Redesigning a 64-residue minibinder against a putative 2-pyrone-4,6-dicarboxylic acid hydrolase, change by change

The target is a putative 2-pyrone-4,6-dicarboxylic acid hydrolase from Paraburkholderia; the sequence shown may be one domain of it.

Target sequence: MSAQTLAHVRALKWHVEVHAEAARLPRIVEPLLDAGVNVVVDHFGRPDPDSGVRDAGFRRLLELAETRRVWVKISAAYRNRRQLRPNDDDAHEAFRLLKAAFGLHRLMWGSDWPHTQFEAHESFAHALALLRALLPVDEERKVVLADTPARLYMFEKCDSPGALQGKVG

Starting binder: SSYEIIVPIGNRNDFSDLLDALEEALERAFKLREERGFSPDSEVEIIIVDDEDDDLYIIVYLYN

Co-folded model of the target and the binder:
């Protein structure tokens, strides 16, 4: 593998999105970070449905927040379950830890719709209702819905040290 | 329309060097972009994904 190929990844100023079980995340994410690549992790980090937030891969993901080069998508909570649950307690528990470790400016709301071929099992309106429950404060919700993705996009397209100061949060 | 390039990495117990697979996927994507006449500024999106059988893949999307 040559440094020129990785320089192209960095020169494209884009991220690599990772849609994998939490147990796999350290082996995928850490080499990417070592190579200087920004990483977006899907679906709350996909903690194991039985162990939940005690999943060792999920716990390692929380530690990787210190790199400031990892973002997490708050999406598709149902993908982290073996079967239908009566409530969203698992999503709330994972989100609390993700918010504490990453902060809102490294979290974003996302759906699979633009970038994957996988079917969603929940309606768009239902997914937004979960987001409102997780972040009832309008200003915080706007960060996850708009500011975080916009800032990531600007970082990828241009030098933007001054632009990083233009948004709340 | 879009095009997909899929590069297998392996499964959870035995997978190839991730960075070598990423390099292959990008080389193929850039070659395809040039061959199909896409703008050199067109977006390339990269996702690493597992499947139901715990196989791991790199998928690169090219958008026209």
């Amino acid at each position: 593998m040559s440094a020129q190929t990785l320089a192209h990844v960095r020169a494209l100023k884009w991220h690599v999105e990772v849609h994998a079980e939490a147990a796999r995340l350290p082996r995928i994410v850490e080499p990417l970070l070592d190579a200087g690549v920004n990483v977006v992790v899907d679906h709350f980090g996909r903690p194991d449905p039985d162990s939940g937030v005690r999943d060792a891969g999920f716990r390692r993901l929380l530690e990787l927040a210190e790199t400031r080069r990892v973002w997490v998508k708050i999406s598709a909570a149902y993908r982290n379950r073996r079967q239908l649950r009566p409530n969203d307690d698992d999503a709330h528990e994972a989100f609390r830890l993700l918010k504490a470790a990453f902060g809102l400016h490294r979290l974003m709301w996302g759906s699979d719709w633009p970038h994957t071929q996988f079917e969603a099992h929940e309606s768009f309106a239902h997914a937004l209702a979960l987001l409102r429950a997780l972040l009832p404060v309008d200003e915080e919700r706007k960060v996850v819905l708009a500011d975080t993705p916009a800032r990531l996009y600007m970082f990828e397209k241009c030098d933007s040290p001054g632009a990083l100061q233009g948004k709340v949060g | 329309s879009s095009y997909e390039i899929i590069v297998p990495i392996g499964n959870r117990n035995d997978f190839s060097d991730l960075l070598d697979a990423l390099e292959e996927a990008l080389e193929r994507a850039f070659k395809l972009r040039e061959e199909r006449g896409f703008s050199p500024d067109s977006e390339v999106e990269i996702i690493i994904v597992d499947d139901e059988d715990d196989d791991l893949y790199i998928i690169v999307y090219l958008y026209n």

Every structure and every binding outcome described here was computed, and none was measured.

1. The first variant combined Glu45Gln + Glu52Pro, both in the binder's second strand. Glu45 sat at the edge of contact with target His115, while Glu52 had no steady partner. The pair outperformed the start in silico, so both substitutions were carried forward. Gln45 came marginally near target Glu17 and Pro52 near target Glu21. Elsewhere, binder Arg12 (through its backbone) and Asn13 gained hydrogen bonds to target Arg24. Removing two negative charges close to target acids probably eased repulsion, though the two effects can't be separated.

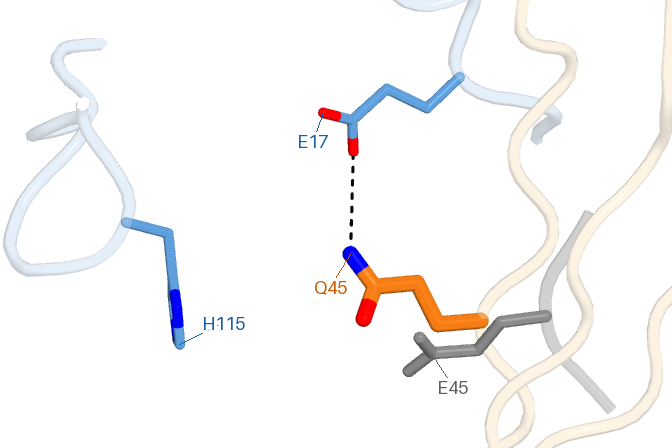
Close-up of Glu45Gln, with the old side chain in gray, the new one in orange and target residues Glu17 and His115 in blue. Only one of the repeated predictions is pictured each time, with dashes for its possible hydrogen bonds; the text follows the consensus of the predictions, so the two can differ.

2. Next came Phe15Glu + Asp41Tyr. Phe15, in the first helix, packed against target Arg24, Arg27 and Ile28; Asp41, in a loop, had no steady contact. This variant was expected to hurt binding, and the best design so far stayed in place. Glu15 kept only a contact with target Pro31, and Tyr41 just grazed Ala163. A charged side chain is likely a poor substitute for an aromatic ring beside Ile28, and no salt bridge to the nearby arginines appeared in compensation.

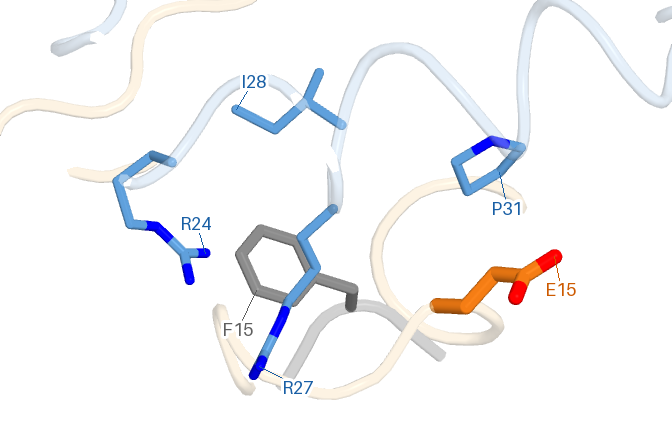
Close-up of Phe15Glu, with target residues Arg24, Arg27, Ile28 and Pro31.

3. Phe15Gln + Asp41Tyr tested a neutral polar residue at the same helix position, again replacing the ring that lay on target Arg24, Arg27 and Ile28, with the same loop substitution alongside. It also underperformed in silico and was not kept. Gln15 touched only target Pro31, although Tyr41 now packed on Pro161 and binder Asn13 gained a hydrogen bond to Arg27. Polarity at position 15 is a plausible cause, but Asp41Tyr was present both times and can't be excluded.

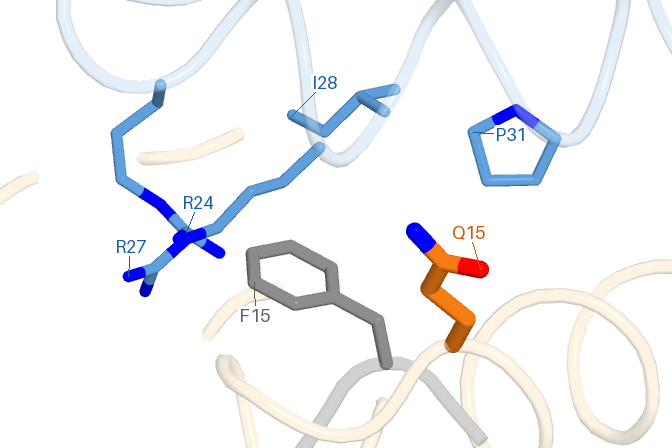
Close-up of Phe15Gln, with target residues Arg24, Arg27, Ile28 and Pro31.

4. Leu22Glu changed a residue in the middle of the first helix. Leu22 made only a marginal contact with target Leu32. The substitution was predicted to weaken binding by a large margin, and it was dropped. Glu22 sat at the fringe of target Val16 and Leu32, so the number of contacts hardly explains the drop. The likelier problem is a negative charge placed beside nonpolar side chains.

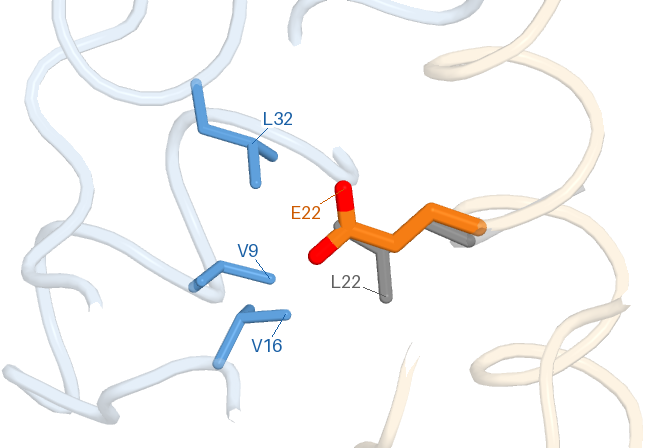
Close-up of Leu22Glu, with target residues Val9, Val16 and Leu32.

5. Phe15Ile returned to position 15, where Phe15 still packed on target Arg24, Arg27 and Ile28, and this time nothing else changed. The variant came out about level with the best design so far, which was retained. Ile15 packed on target Arg27 and Pro31, and the hydrogen bond between binder Asn13 and target Arg24 disappeared. Set beside the Glu and Gln variants, this suggests that nonpolar character matters more here than the ring itself.

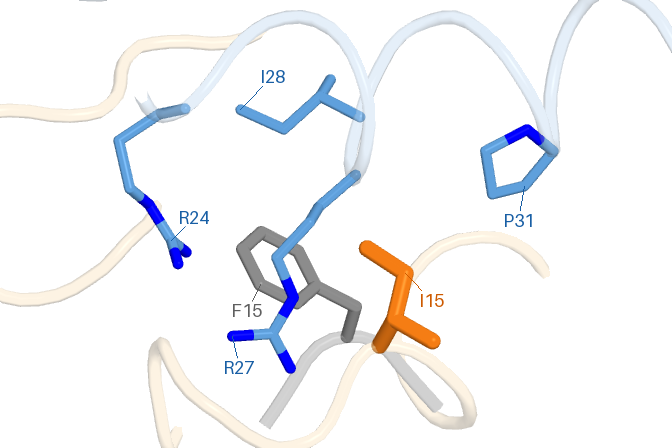
Close-up of Phe15Ile, with target residues Arg24, Arg27, Ile28 and Pro31.

6. Ile48Phe + Val49Ala altered two neighbors in the second strand. Ile48 packed on target Val16, Ile28 and Leu32 and paired backbone to backbone with Glu17 and His19; Val49 only skimmed His19. The pair was expected to hurt badly and was rejected. Phe48 kept all those contacts and added Val18, but the binder shifted, and Arg12 and Asn13 lost their contacts with target Arg24. The bulkier ring may not have fitted without that shift, though Val49Ala could have contributed.

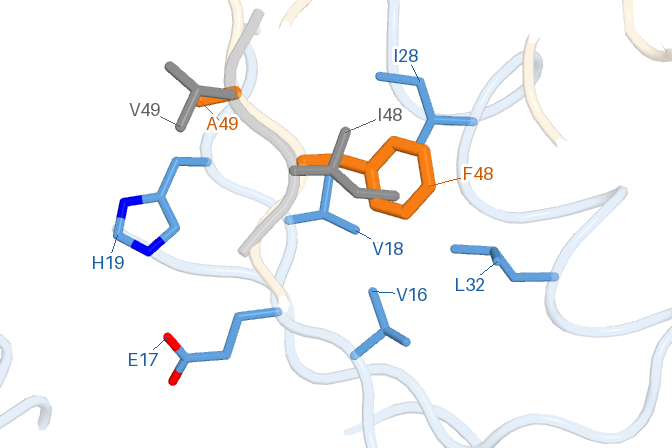
Close-up of Ile48Phe and Val49Ala, with target residues Val16, Glu17, Val18, His19, Ile28 and Leu32.

7. Arg12Leu affected the loop before the first helix. Arg12 packed on target Arg24 and hydrogen-bonded to it through its backbone, despite the two like charges lying close together. The variant underperformed in silico, so Arg12 stayed. Leu12 moved onto target Ile28, the pose shifted, and Phe15 left Arg24 and Arg27 for Pro31. Removing the like-charge pair evidently brought no predicted gain; leucine probably can't replace the polar side of arginine's role.

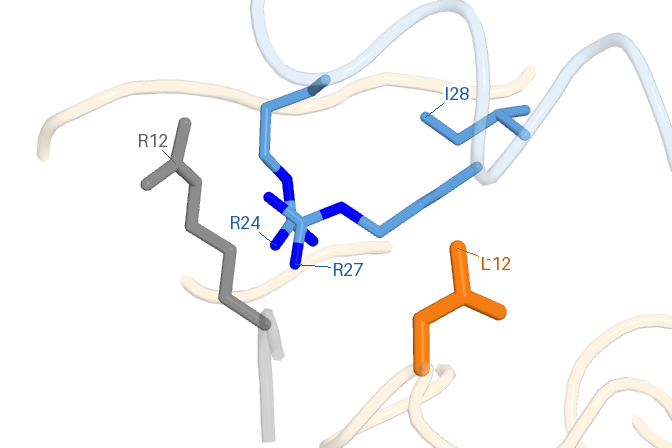
Close-up of Arg12Leu, with the old binder laid onto the new pose and target residues Arg24, Arg27 and Ile28.

8. Ile46Leu + Ile48Met exchanged two strand residues for other nonpolar ones. Ile46 packed on target Trp14 and Val16, and Ile48 on Val16, Ile28 and Leu32; both also paired through their backbones with the target strand. The double variant was predicted to bind less well and was set aside. The backbone pairing survived, but Leu46 lost Trp14 and Met48 lost Ile28. Isoleucine's branched shape probably suits this strand better, although the two changes weren't tested apart.

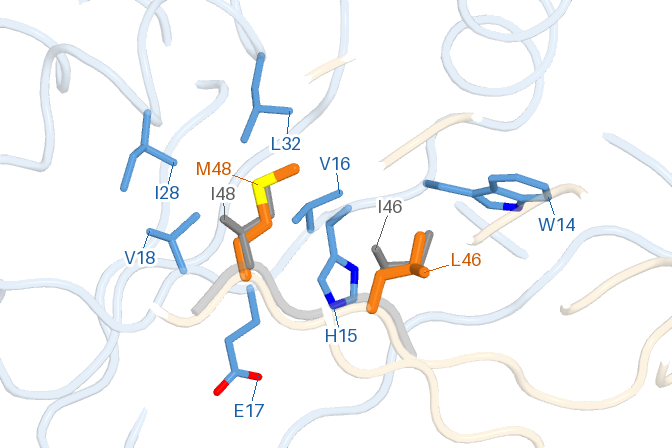
Close-up of Ile46Leu and Ile48Met, with target residues Trp14, His15, Val16, Glu17, Val18, Ile28 and Leu32.

9. Asp50Ala removed a charge from the second strand. Asp50 formed a salt bridge with target Arg24, packed on Ala20, Arg24 and Ile28, and paired with His19 through its backbone. Its loss was expected to hurt, and Asp50 was kept. Ala50 preserved the backbone pairing and the packing on Ala20 and Arg24, but not the salt bridge or the Ile28 contact. Losing the charge opposite Arg24 is the simplest explanation.

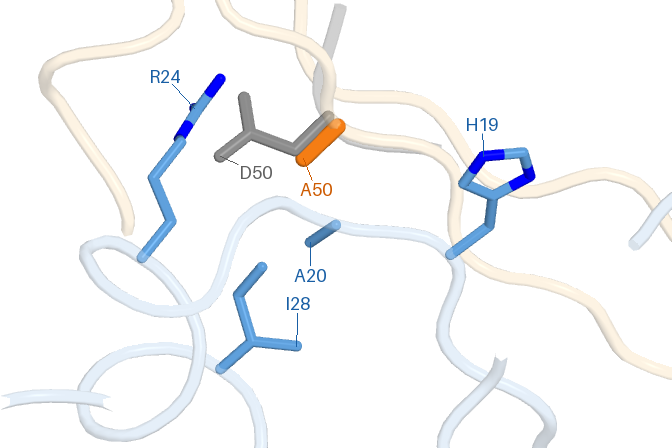
Close-up of Asp50Ala, with target residues His19, Ala20, Arg24 and Ile28.

10. Arg12Phe + Glu23Tyr joined a loop change to one in the first helix. Arg12 held its contacts with target Arg24, and Glu23 packed on Thr5. In silico, the combination fell short of the best design so far, which went forward unchanged. Phe12 packed on target Arg27 and Ile28, with a backbone hydrogen bond to Arg27, while Tyr23 still packed on Thr5. The pose shifted as well. Extra nonpolar contact from position 12 again failed to pay, but Glu23Tyr may share the blame.

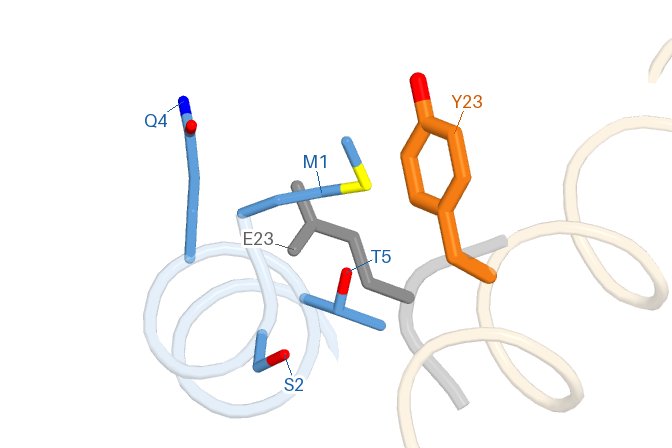
Close-up of Glu23Tyr, with target residues Met1, Ser2, Gln4 and Thr5.

11. Asp50Met + Pro52Asn revisited the second strand. Asp50 had its salt bridge with target Arg24 and its packing on Ala20, Arg24 and Ile28; Pro52 lay at the edge of Glu21. The predicted result was a loss, and neither substitution was adopted. Met50 kept the backbone pairing with His19 and the packing on Ala20 and Arg24, while Asn52 had no steady contact. As with alanine, the missing negative charge probably mattered, with Pro52Asn as a possible second factor.

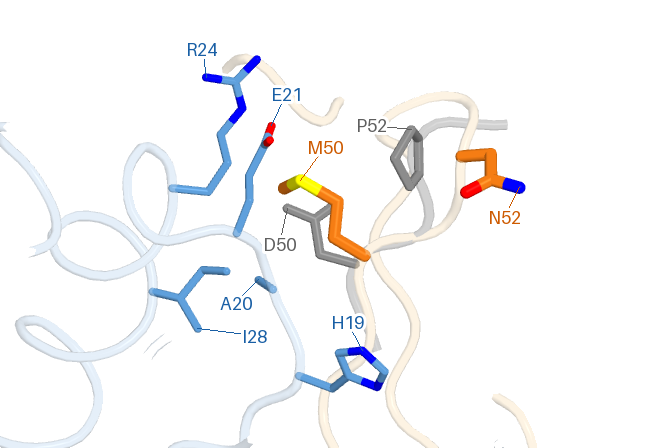
Close-up of Asp50Met and Pro52Asn, with target residues His19, Ala20, Glu21, Arg24 and Ile28.

12. Asp41Glu lengthened an acidic loop residue that had no steady contact with the target. It made essentially no predicted difference, and the best design so far was left alone. Glu41 also found no steady partner; the one change noted was binder Tyr61 packing on target Pro114. A same-charge swap away from the interface would be expected to do little.

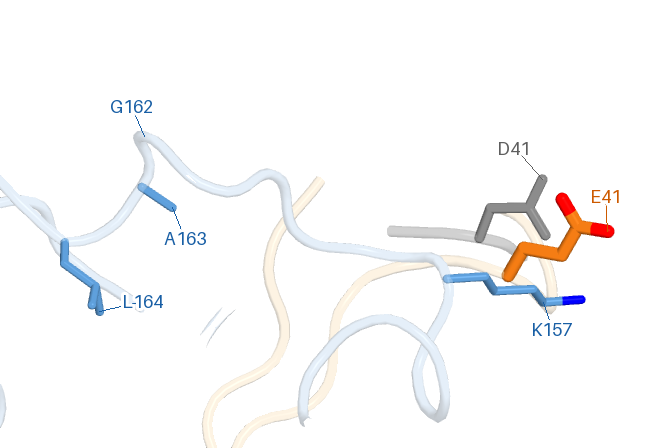
Close-up of Asp41Glu, with target residues Lys157, Gly162, Ala163 and Leu164.

13. Arg12Lys kept the positive charge in the loop. Arg12 packed on target Arg24 and made its backbone hydrogen bond there. Even this conservative variant underperformed in silico and was not carried forward. Lys12 retained only the unfavorable closeness of like charges with Arg24, the pose shifted, and Phe15 lost its packing on Arg24. Positive charge alone therefore seems insufficient; arginine's larger, flatter end group may be what packs well.

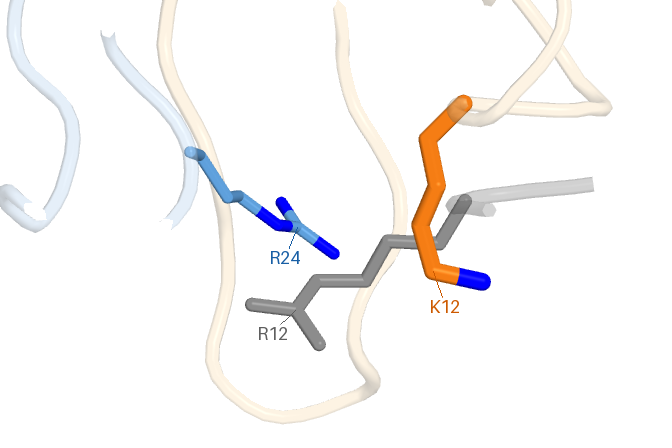
Close-up of Arg12Lys, with target residue Arg24.

14. Phe15Trp + Leu18Asp changed two residues on the first helix. Phe15 packed on target Arg24, Arg27 and Ile28, and Leu18 on Ile28. The computed outcome was a large loss, so both original residues remained. Trp15 still packed on Arg27 and Ile28 and gained a hydrogen bond to Arg27's backbone, but Asp18 had no steady contact. A charge replacing a nonpolar side chain at position 18 is the likelier culprit, though the pair doesn't prove it.

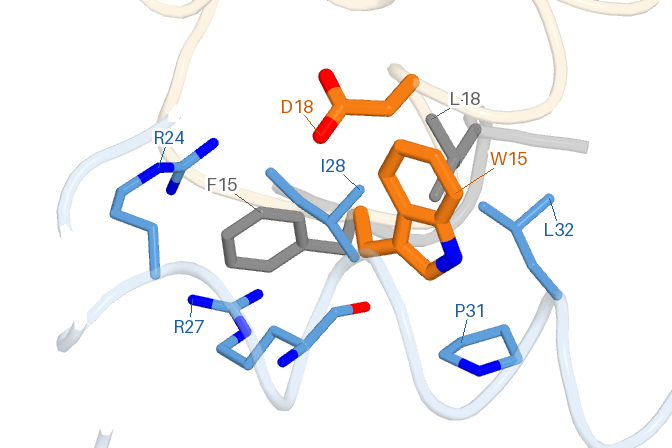
Close-up of Phe15Trp and Leu18Asp, with target residues Arg24, Arg27, Ile28, Pro31 and Leu32.

15. Leu22Met returned to the middle of the first helix, where Leu22 had only its slight contact with target Leu32. This variant was expected to help, and Met22 became part of the best design so far. Met22 packed on target Thr5, Phe15 moved onto Pro31 and Leu32, and Leu19 reached Ser2. Methionine stays nonpolar but is longer and more flexible, which probably let it reach more of the target.

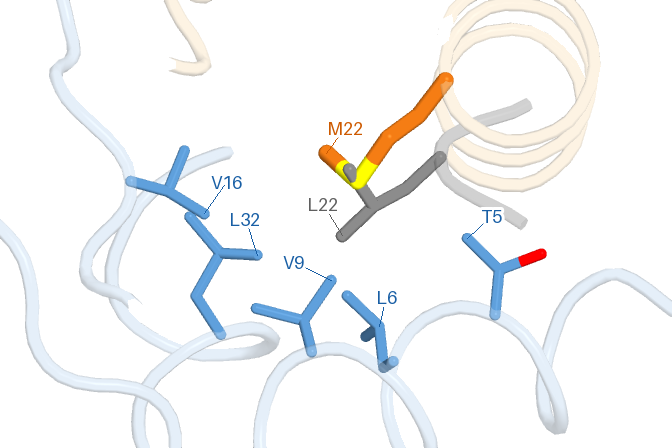
Close-up of Leu22Met, with target residues Thr5, Leu6, Val9, Val16 and Leu32.

16. Asn13Gln added length to a loop residue while keeping its amide. Asn13 was hydrogen-bonded to target Arg24. The substitution was predicted to hurt severely, and Asn13 was retained. Gln13 only brushed target Arg27, the pose shifted, and Met22 left Thr5 for Leu32. The lost hydrogen bond can't be the whole story, because Phe15Ile lost it too at no predicted cost; the extra length may have disturbed the loop.

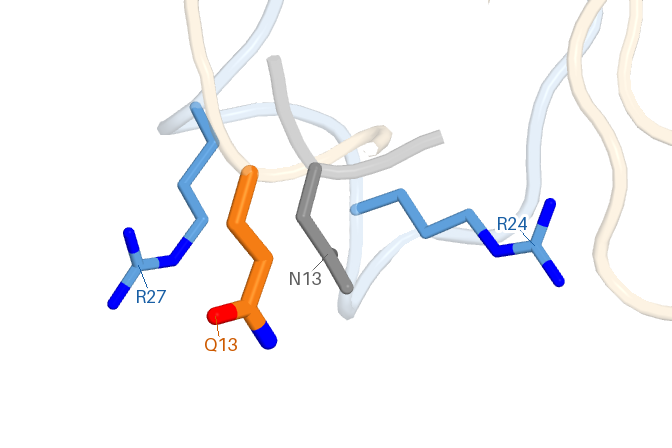
Close-up of Asn13Gln, with target residues Arg24 and Arg27.

17. Met22Phe + Ile59Glu paired a helix change with one in the third strand. Met22 packed on target Thr5, and Ile59 had no steady contact. The variant fell far behind in silico, and neither change was kept. Yet Phe22 packed on target Met1, Val16 and Val37, and Glu59 hydrogen-bonded to His115. Those gains don't explain the loss. The pose did shift, and either the rigid ring or the new charge could be responsible.

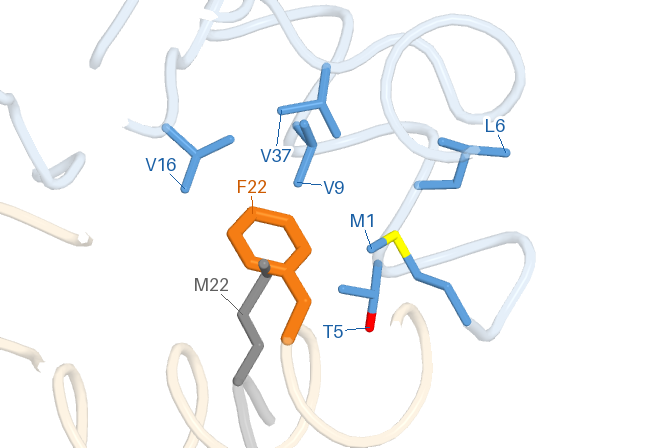
Close-up of Met22Phe, with target residues Met1, Thr5, Leu6, Val9, Val16 and Val37.

18. Leu19Phe enlarged a nonpolar residue of the first helix. Leu19 packed on target Ser2 and Leu6. The variant outperformed the best design so far in silico and replaced it, with Phe19 carried forward. Phe19 packed on target Met1, Ile28 and Pro31, Arg12 gained a salt bridge with Glu21, and Phe15 returned to Arg24 and Arg27. The hydrogen bond from Asn13 to Arg24 was lost. A larger aromatic side chain probably covers more of this nonpolar patch.

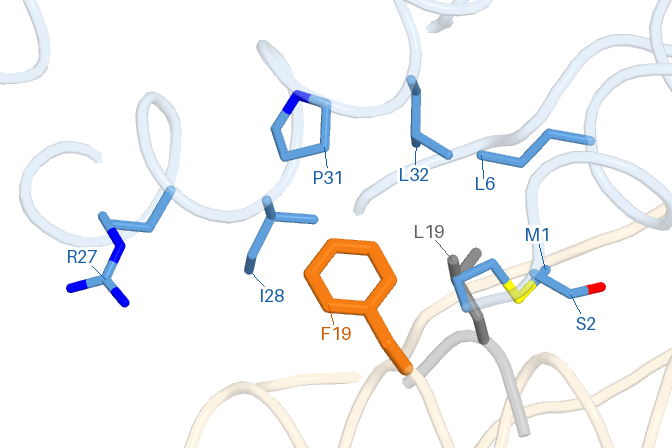
Close-up of Leu19Phe, with target residues Met1, Ser2, Leu6, Arg27, Ile28, Pro31 and Leu32.

19. Glu23His tested the acidic residue near the target's first residues. Glu23 packed on target Met1 and hydrogen-bonded to Ser2, including its backbone, and to Thr5. The substitution was expected to hurt by a wide margin, and Glu23 stayed. His23 kept only packing on Thr5; the pose shifted, and Met22 lost Met1 and Leu32. Histidine probably can't reproduce the hydrogen bonding of glutamate's acidic group.

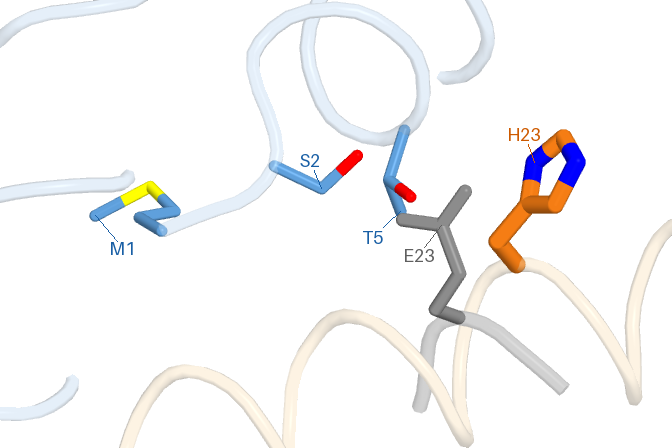
Close-up of Glu23His, with target residues Met1, Ser2 and Thr5.

The overall best was therefore the variant from paragraph 18, carrying Glu45Gln, Glu52Pro, Leu22Met and Leu19Phe. It is predicted to bind far better than the starting design.

Final binder: SSYEIIVPIGNRNDFSDLFDAMEEALERAFKLREERGFSPDSEVQIIIVDDPDDDLYIIVYLYN

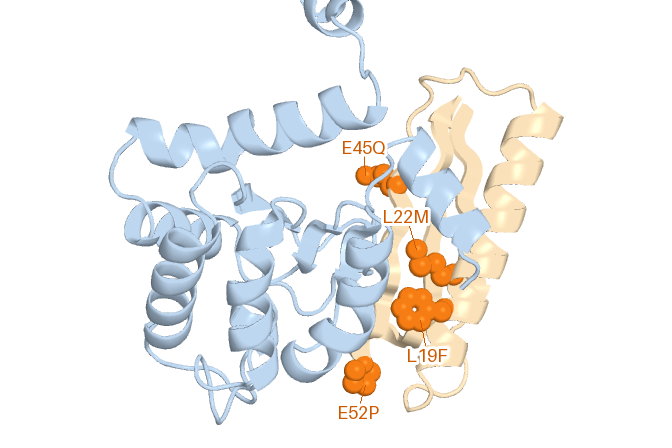
The whole final complex, with the target in pale blue, the binder in pale orange and the side chains that differ from the start as orange spheres.

What this target wants from a binder, as far as the predictions go, is a nonpolar helix face framed by a few well-placed polar residues. Binder positions 15, 18, 19 and 22 face a patch that includes target Met1, Val16, Ile28, Pro31 and Leu32. Phe19 and Met22 are favored, and position 15 accepts Phe or Ile. Avoid a charge at 22; avoid polar or charged residues at 15 and 18 too, with less certainty, since those tests were paired.

Around the patch, the predictions favor Asp50 opposite target Arg24, Glu23 near Ser2 and Thr5, and Arg12 and Asn13 in the loop, where even close relatives did worse. In the second strand, keep Ile46 and Ile48: their backbone pairing with the target survived in the losing variants, so pairing alone isn't enough. Fewer negative charges near target Glu17 and Glu21 also seem to help, though Gln45 and Pro52 were only tested together. Finally, more contacts did not always mean a better predicted binder, so check whether a substitution shifts the whole pose.